# Designing a minibinder against cytochrome c oxidase assembly factor 6

Our target is cytochrome c oxidase assembly factor 6, from Trypanosomatidae.

Target sequence: MQNAKKREVCYETRDAFHKCLDTLPEDAEKECASQKRLFEQSCPKSWVAYFEKQREREVILQLQVEQYKGR

Starting binder: NPREEIRRIIRTILDAQKELLDELMIYMPDLEDIVDDAKEAAREAEESGASEEEVERYRRIAREAERIIAGIDELSRIIDILIALLLAL

Predicted structure:
Amino acid sequence: MQNAKKREVCYETRDAFHKCLDTLPEDAEKECASQKRLFEQSCPKSWVAYFEKQREREVILQLQVEQYKGR
Amino acid sequence: NPREEIRRIIRTILDAQKELLDELMIYMPDLEDIVDDAKEAAREAEESGASEEEVERYRRIAREAERIIAGIDELSRIIDILIALLLAL
Repeated sequence: MQNAKKREVCYETRDAFHKCLDTLPEDAEKECASQKRLFEQSCPKSWVAYFEKQREREVILQLQVEQYKGR
Repeated sequence: NPREEIRRIIRTILDAQKELLDELMIYMPDLEDIVDDAKEAAREAEESGASEEEVERYRRIAREAERIIAGIDELSRIIDILIALLLAL
């Protein structure tokens, strides 16, 4: 395990990347590329894959909730 | 409403499993390092003429760490099954 400082940078860059995705969904791959790159450089590769999988899972679950609310 | 109660139960189990996986993934890089380091130690011991028993001890460490990693991967698959159950309800 890397020290607590490296872990904090990993989480901060993850959050910045995900916030970028949340605010710019149309051209997110182009507009958030620098945040994605920093996130991937700051975290262990296994954590990058995991955080992206968890984000995908949460999107799926959120869509289900909206469907059941009858919007 | 039985369907809604079943969904709530499955979601509760899903949330608990995701929390467990979050904690286990903290150690995934360390587990991967243990596998790599143990395999390297086995190779170095073999090259230096260490006993078969000593070399096998290092290889066993690597296999045990690999087994733990496989268990974490299995938990990830269980989470996907729980999500699929929620989508089917």

Every structure and outcome here is a computed prediction, with nothing measured in an assay.

## Both binder helices and the target's Arg57

We begin with three binder mutations: Met28 to Ile, Ser76 to Glu and Leu87 to His. This mutant scores far below the starting design, our incumbent. In the incumbent, Met28 on helix 1 rests against the target's Ser46. On helix 2, Ser76 hydrogen-bonds to target Arg57, and Leu87 lies against target Ile60 and Gln64. The mutant cannot be placed reliably, so we cannot tell which change hurts.

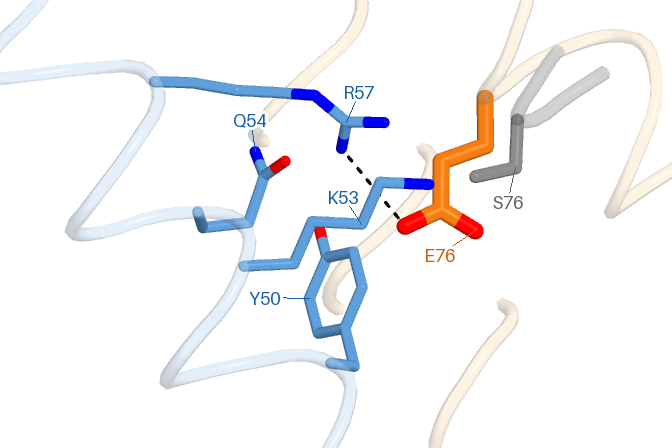
Ser76 to Glu near target Tyr50, Lys53, Gln54 and Arg57, with the old side chain gray, the new one orange and target residues blue. Here and below, any dashes link polar atoms that lie close in one sampled model; a bond that most other predictions lack is treated as absent in the text.

Now take Asp22 to Asn, Asp30 to Glu and Asp80 to Ser. Together they score far below the incumbent, with no dependable binding geometry. Originally, Asp22 hydrogen-bonds to target Tyr50, Asp30 to the backbone of target Met1, and Asp80 forms salt bridges with target Lys53 and Arg57. Serine has no charge to offer that basic pair, which is one plausible cost.

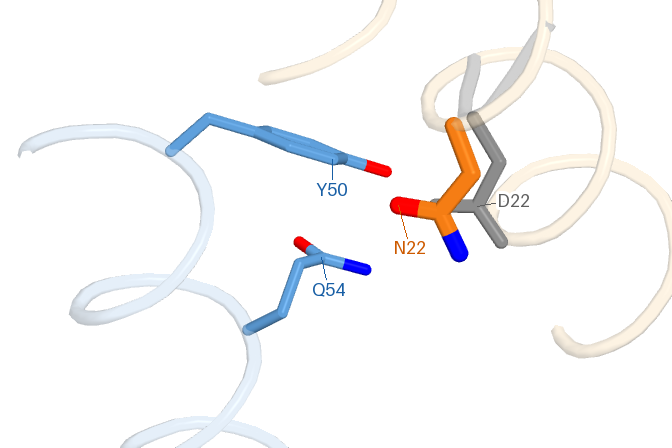
Asp22 to Asn, overlaid on the incumbent's pose, beside target Tyr50 and Gln54.

With Arg7 to Val, Asp80 to Asn and Ile83 to Phe, we again score far below the incumbent. The binder's Arg7 normally leans on target Tyr68, and Ile83 on target Arg57 and Leu61. Asparagine keeps aspartate's shape without its charge, while phenylalanine needs more room than isoleucine. Either could matter, but the mutant's placement is too uncertain to say.

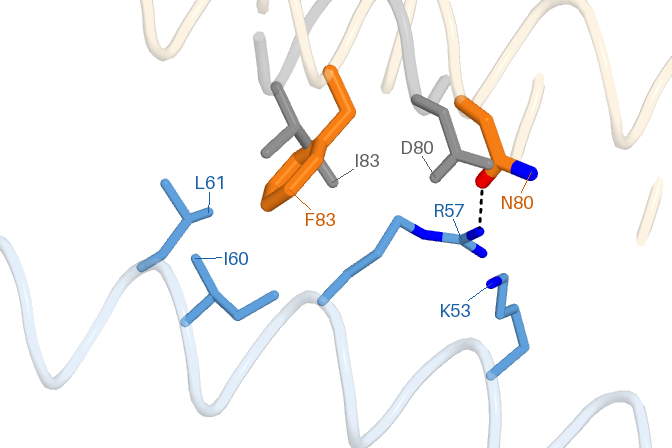
Ile83 to Phe and Asp80 to Asn among target Lys53, Arg57, Ile60 and Leu61.

Arg77 to Ala, Ile83 to Thr and Leu87 to Pro all lie on helix 2, and the mutant scores far below the incumbent. Position 77 has no lasting contact either way, but positions 83 and 87 lose their hold on the target. The binder shifts, and helix 1 gives up packing against target Ser46, Leu61 and Tyr68. Threonine's polarity and proline's tendency to break helices may both contribute.

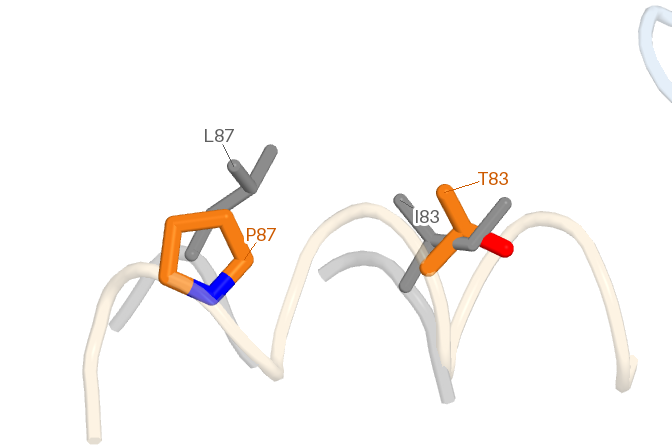
Ile83 to Thr and Leu87 to Pro, with the old binder overlaid on the new pose and no target residue near enough to draw.

## Around the target's Trp47 and Tyr50, and along to Tyr68

Next come Lys18 to Leu, Asp22 to Tyr and Ser76 to Gln, which score far below the incumbent. Leucine cannot keep Lys18's salt bridge to target Glu58, and the other mutations put larger side chains where small ones hydrogen-bond to target Tyr50 and Arg57. Crowding is possible, though we have no trustworthy complex in which to check.

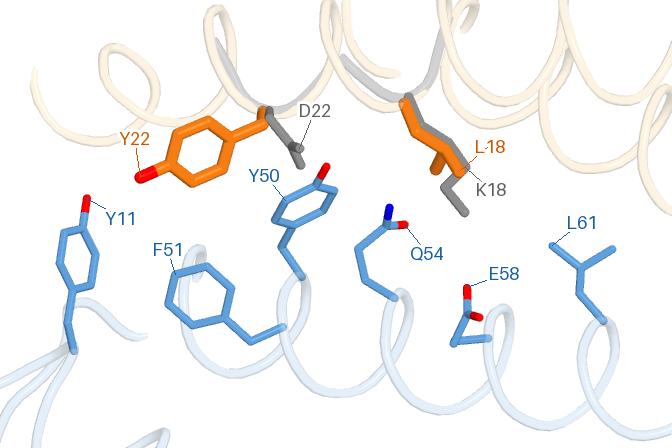
Asp22 to Tyr and Lys18 to Leu, overlaid on the incumbent's pose, near target Tyr50, Gln54, Glu58 and Leu61.

Combine Leu21 to Phe, Ile26 to Met and Pro29 to Ser, and the design scores far below the incumbent. Phe21 still meets target Tyr50. However, position 26 trades packing on target Met1 for a graze of Trp47, and Ser29 only brushes target Pro44 and Trp47, where proline sat snugly. Helix 2 also loses packing on target Ile60 and Leu61. New contacts, including a salt bridge from binder Arg11 to target Glu58, apparently fail to compensate.

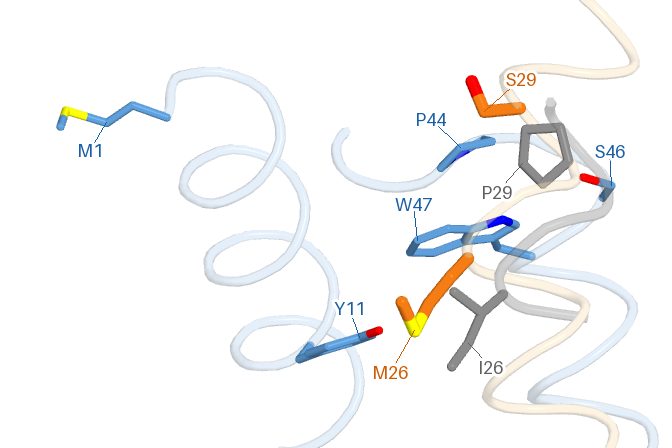
Pro29 to Ser and Ile26 to Met near target Met1, Pro44, Ser46 and Trp47.

The mutant carrying Arg7 to Lys, Glu32 to Arg and Ile83 to Lys also scores far below the incumbent. It finds no convincing position on the target. The first mutation keeps its charge, and the second reverses one that only skims target Ser46. The third looks most suspect, since it replaces hydrophobic packing with a positive charge beside target Arg57, but it is not tested alone.

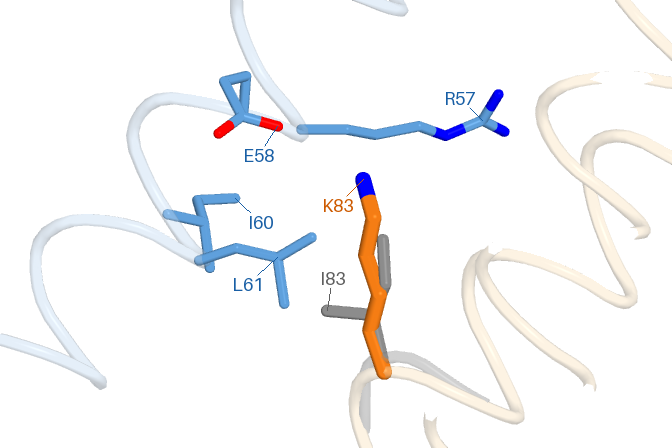
Ile83 to Lys, overlaid on the incumbent's pose, with target Arg57, Glu58, Ile60 and Leu61.

What about Leu21 to Ala, Ser76 to Asp and Leu89 to Ala? They score far below the incumbent. Asp76 gains salt bridges to target Lys53 and Arg57, and Ala21 sits against target Trp47 and Tyr50. But the binder moves, losing Asp22's hydrogen bonds to target Tyr50 and the contacts of positions 7 and 89 with target Tyr68. Attractive local chemistry can come with losses elsewhere.

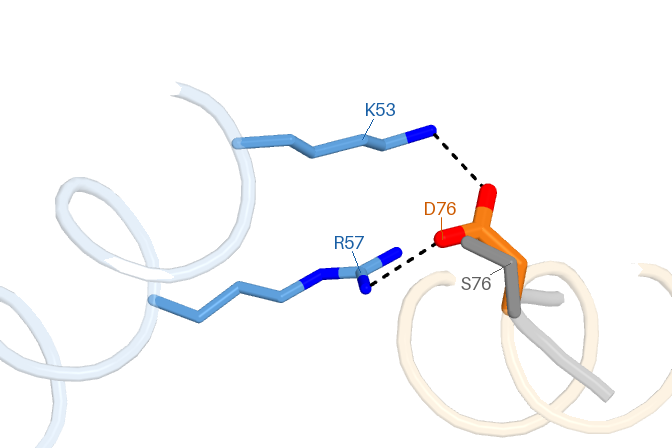
Ser76 to Asp beside target Lys53 and Arg57.

Arg3 to Trp, Asp22 to Leu and Ile83 to Tyr give a mutant that scores far below the incumbent, its placement unresolved. Arg3 has no steady contact to lose. Leucine cannot reproduce Asp22's side-chain hydrogen bond to target Tyr50, and tyrosine may fit poorly where Ile83 meets target Arg57 and Leu61.

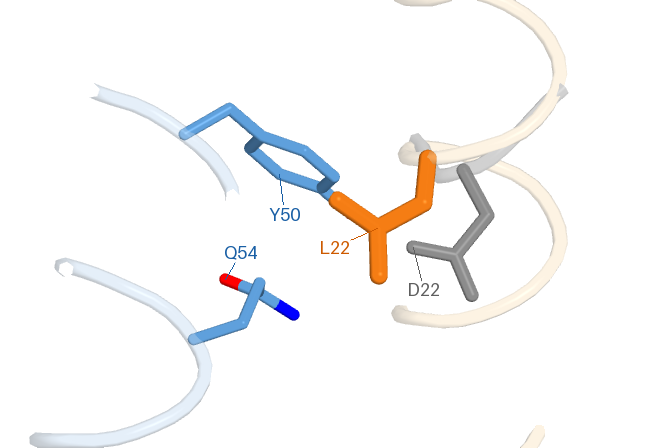
Asp22 to Leu, overlaid on the incumbent's pose, near target Tyr50 and Gln54.

We move to Arg3 to Tyr, Arg7 to Lys and Pro29 to Ala. The result scores far below the incumbent and yields no reliable complex. Alanine offers less surface than proline's ring to target Pro44 and Trp47, and lysine lacks arginine's flat end group to lay against target Tyr68. Both explanations remain inferences.

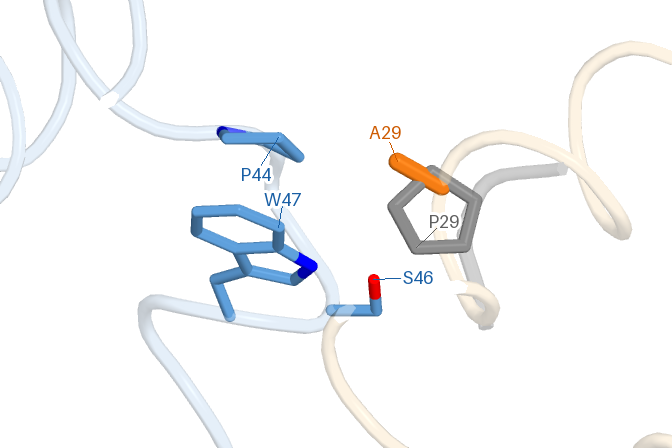
Pro29 to Ala with target Pro44, Ser46 and Trp47.

## The target helix from Lys53 to Val65

Consider Lys18 to Met, Leu21 to Val and Leu86 to Phe. This mutant scores about level with the incumbent, so we keep the starting design. Met18 gives up the salt bridge to target Glu58, Val21 retains packing on target Tyr50, and Phe86 firms up a faint contact with target Leu61. Meanwhile, binder Arg7 and Leu87 lose packing on target Tyr68 and Ile60, respectively. Gains and losses may cancel, and the salt bridge seems dispensable.

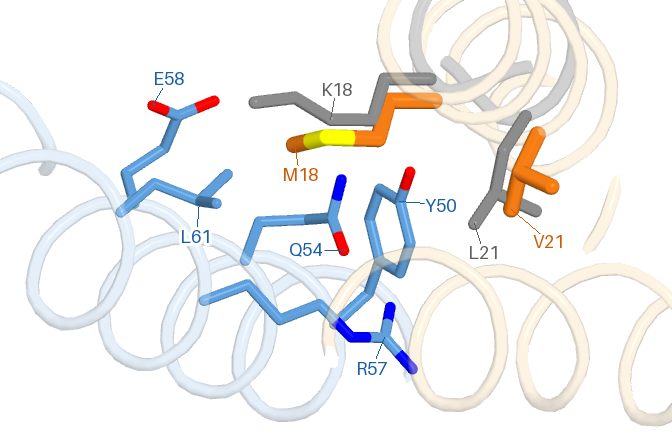
Lys18 to Met and Leu21 to Val near target Tyr50, Gln54, Arg57, Glu58 and Leu61.

Now take Glu4 to Asp, Asp22 to Ala and Ser76 to Asp. The mutant scores above the incumbent and replaces it, so all three mutations carry forward. Asp76 keeps serine's backbone hydrogen bond to target Arg57, packs against target Lys53 and forms salt bridges with both. Position 4 stays out of contact, Ala22 only grazes target Tyr50, and some packing on target Ser46 and Leu61 goes. The added charge is the likeliest benefit, although its earlier appearance in a losing mutant shows that accompanying mutations matter.

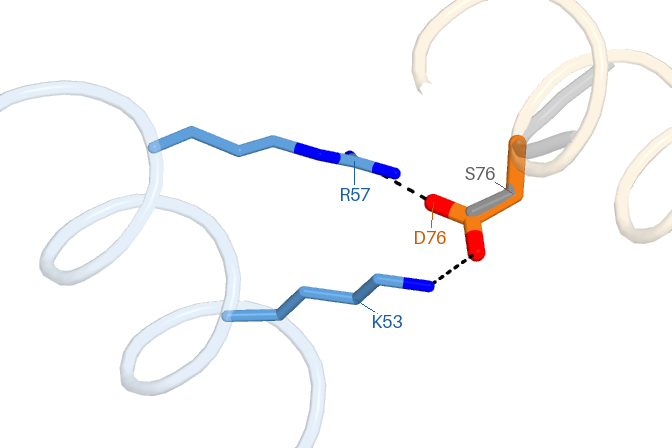
Ser76 to Asp with the target's Lys53 and Arg57.

From this new incumbent, Asp76 to Asn, Asp80 to Trp and Ile83 to Val produce a mutant that scores far below it. No credible arrangement emerges. Both negative charges facing target Lys53 and Arg57 disappear, and valine trims the side chain resting on that arginine. This fits a need for acidic partners here, without separating the mutations.

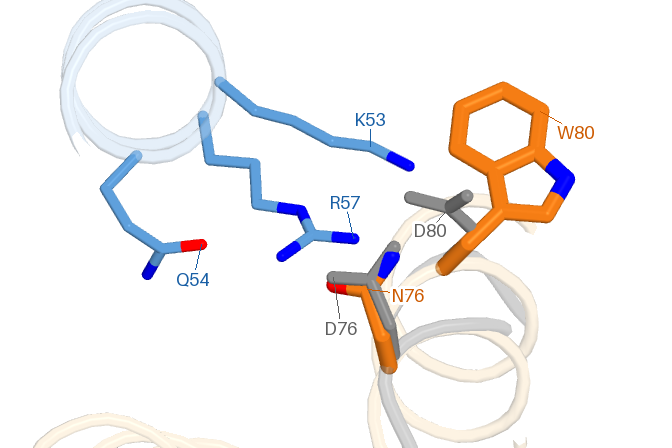
Asp76 to Asn and Asp80 to Trp, overlaid on the incumbent's pose, beside target Lys53, Gln54 and Arg57.

With Arg11 to Leu, Lys18 to His and Glu32 to Asp, the design scores far below the incumbent. All three original residues touch the target only lightly in the incumbent. Leu11 now packs against target Val65, His18 hydrogen-bonds to target Gln54 and leans on Arg57, and Asp32 still skims target Ser46. These contacts do not explain the drop.

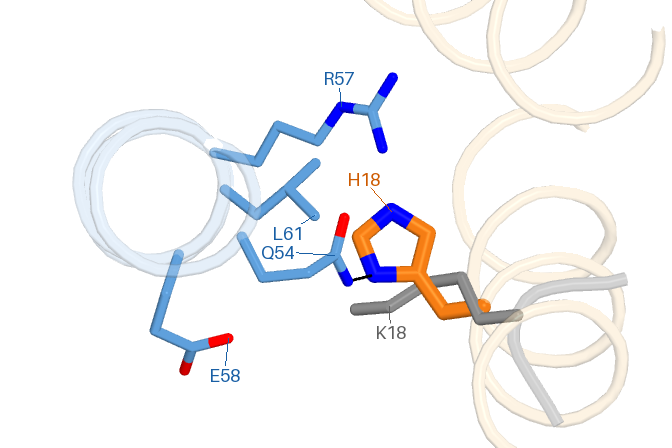
Lys18 to His among target Gln54, Arg57, Glu58 and Leu61.

Next are Asn1 to Ser, Lys18 to Met and Ala50 to Glu. They score above the incumbent, and all three are kept. Binder positions 1 and 50 sit in loops without steady target contacts. Met18 settles against target Leu61, which lysine merely brushed, while binder Arg11 gains packing on the same leucine and Leu86 on target Gln64. A flexible, nonpolar side chain plausibly suits this patch, though Met18 also appeared in a level mutant and cannot take sole credit.

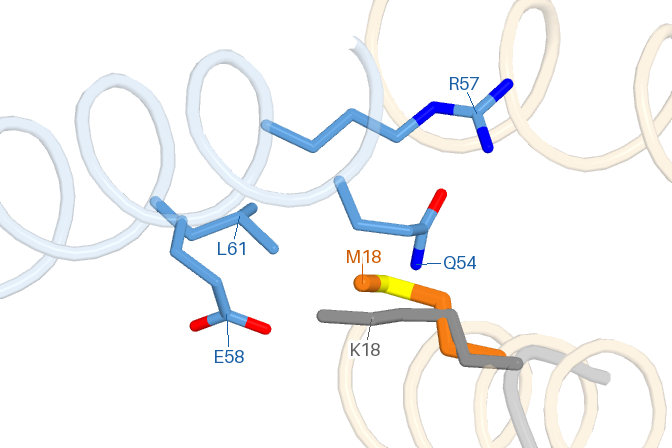
Lys18 to Met among target Gln54, Arg57, Glu58 and Leu61.

## The target's Arg57 and the edges of the interface

Glu19 to Ala, Leu20 to Arg and Ile79 to Val score roughly even with the incumbent and are not kept. Positions 19 and 20 have no persistent target contact before or after. Valine packs against target Arg57 as isoleucine does, suggesting that the shorter branched side chain is enough here.

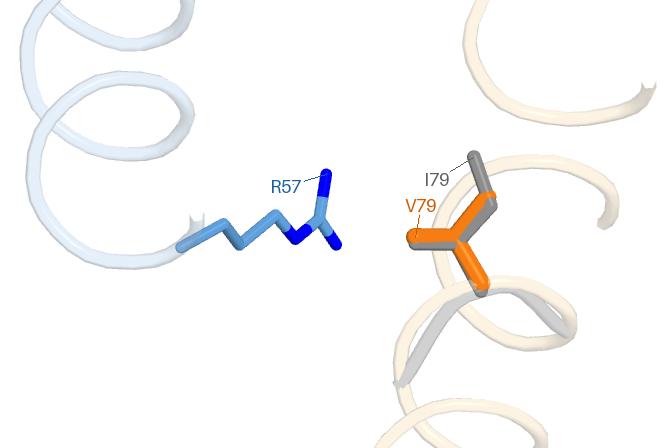
Ile79 to Val beside target Arg57.

Try Met25 to Leu, Pro29 to Ala and Leu89 to Tyr, and the mutant scores far below the incumbent. Met25 lies against target Ser46 and Tyr50, with a backbone hydrogen bond to target Trp47. Leu25 meets target Tyr50 and Phe51 and lacks that bond. Ala29 keeps target Trp47 but exchanges Pro44 for the target's Arg7, and Tyr89 loses a faint contact with target Tyr68. Despite new contacts from binder Met28 and Asp30, the rearrangement seems costly: Leu21 lets go of target Tyr50, and Leu87 of target Gln64.

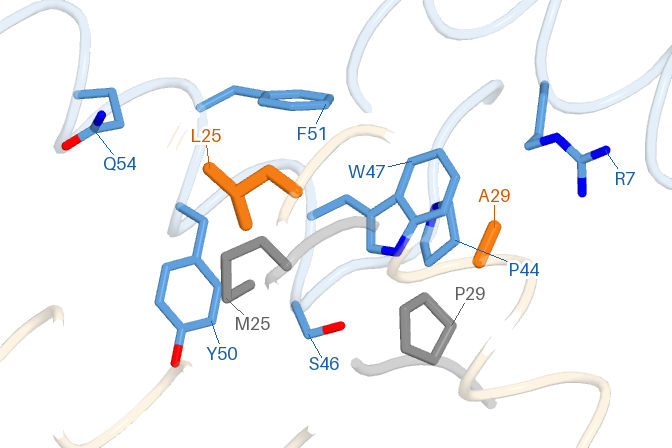
Met25 to Leu and Pro29 to Ala near target Arg7, Pro44, Ser46, Trp47, Tyr50 and Phe51.

For Pro2 to Leu, Ile79 to Val and Leu89 to Val, the mutant scores on a par with the incumbent, which stays. Position 2 makes no steady contact, and Val79 again holds its place on target Arg57. Val89 loses leucine's light touch on target Tyr68, apparently at little cost.

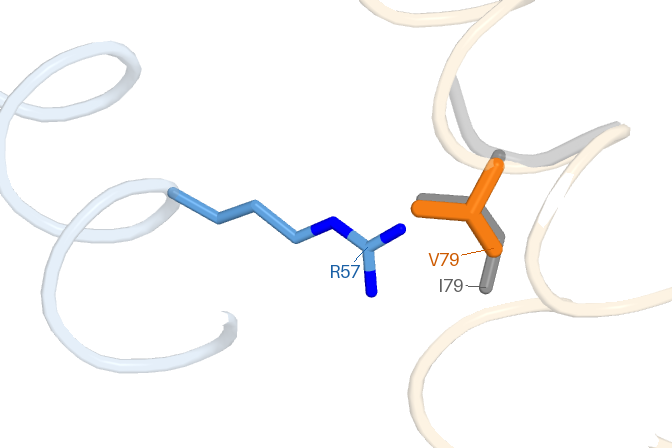
Ile79 to Val with the target's Arg57.

Arg11 to Pro, Asp76 to Leu and Ile79 to Val together score far below the incumbent, leaving the binder's position uncertain. Since Val79 appears in level mutants, suspicion falls on the other two. Proline removes the side chain resting on target Leu61 and may distort helix 1, while leucine cannot form salt bridges with target Lys53 and Arg57.

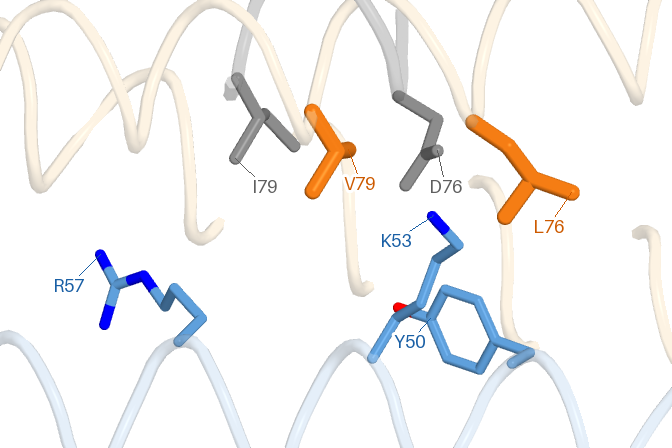
Asp76 to Leu and Ile79 to Val near target Tyr50, Lys53 and Arg57.

## The whole interface

Our best design carries Asn1 to Ser, Glu4 to Asp, Lys18 to Met, Asp22 to Ala, Ala50 to Glu and Ser76 to Asp. It scores above the start, and its interface is confidently predicted.

Final binder: SPRDEIRRIIRTILDAQMELLAELMIYMPDLEDIVDDAKEAAREAEESGESEEEVERYRRIAREAERIIAGIDELDRIIDILIALLLAL

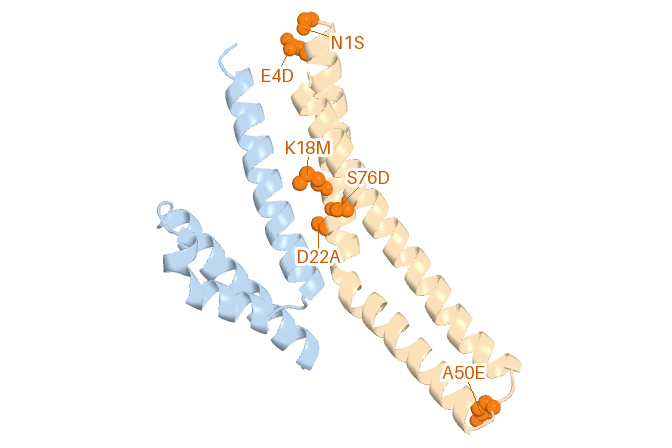
The final complex, with the target pale blue, the binder pale orange and side chains that differ from the start as orange spheres.

So what does this target want? Because mutations always arrive in groups, each lesson is an inference. The predictions favor aspartates at binder positions 76 and 80, facing target Lys53 and Arg57. Beside them, they favor branched hydrophobic side chains against that arginine: isoleucine or valine at 79, and isoleucine at 83.

They also favor nonpolar packing on either side. Binder Leu14 and Met18, joined by Arg11, cover target Leu61. Binder Leu86 and Leu87 meet target Gln64, with Leu87 also reaching target Ile60. Binder Arg7 rests on target Tyr68, although near the like charge of target Arg71. At the other end, binder Leu21, Met25 and Pro29 fit the patch formed by target Pro44, Ser46, Trp47 and Tyr50, and Glu32 hydrogen-bonds to that serine. Alanine is accommodated at binder position 22, whereas asparagine, leucine and tyrosine appear only in losing mutants.

The predictions argue against removing the charge at 76 or 80, replacing Ile83 or Pro29, and introducing new prolines into the contacting helices. Extra contacts alone are no guarantee: the favored designs keep the acidic pair and the hydrophobic packing on both sides of it in place together.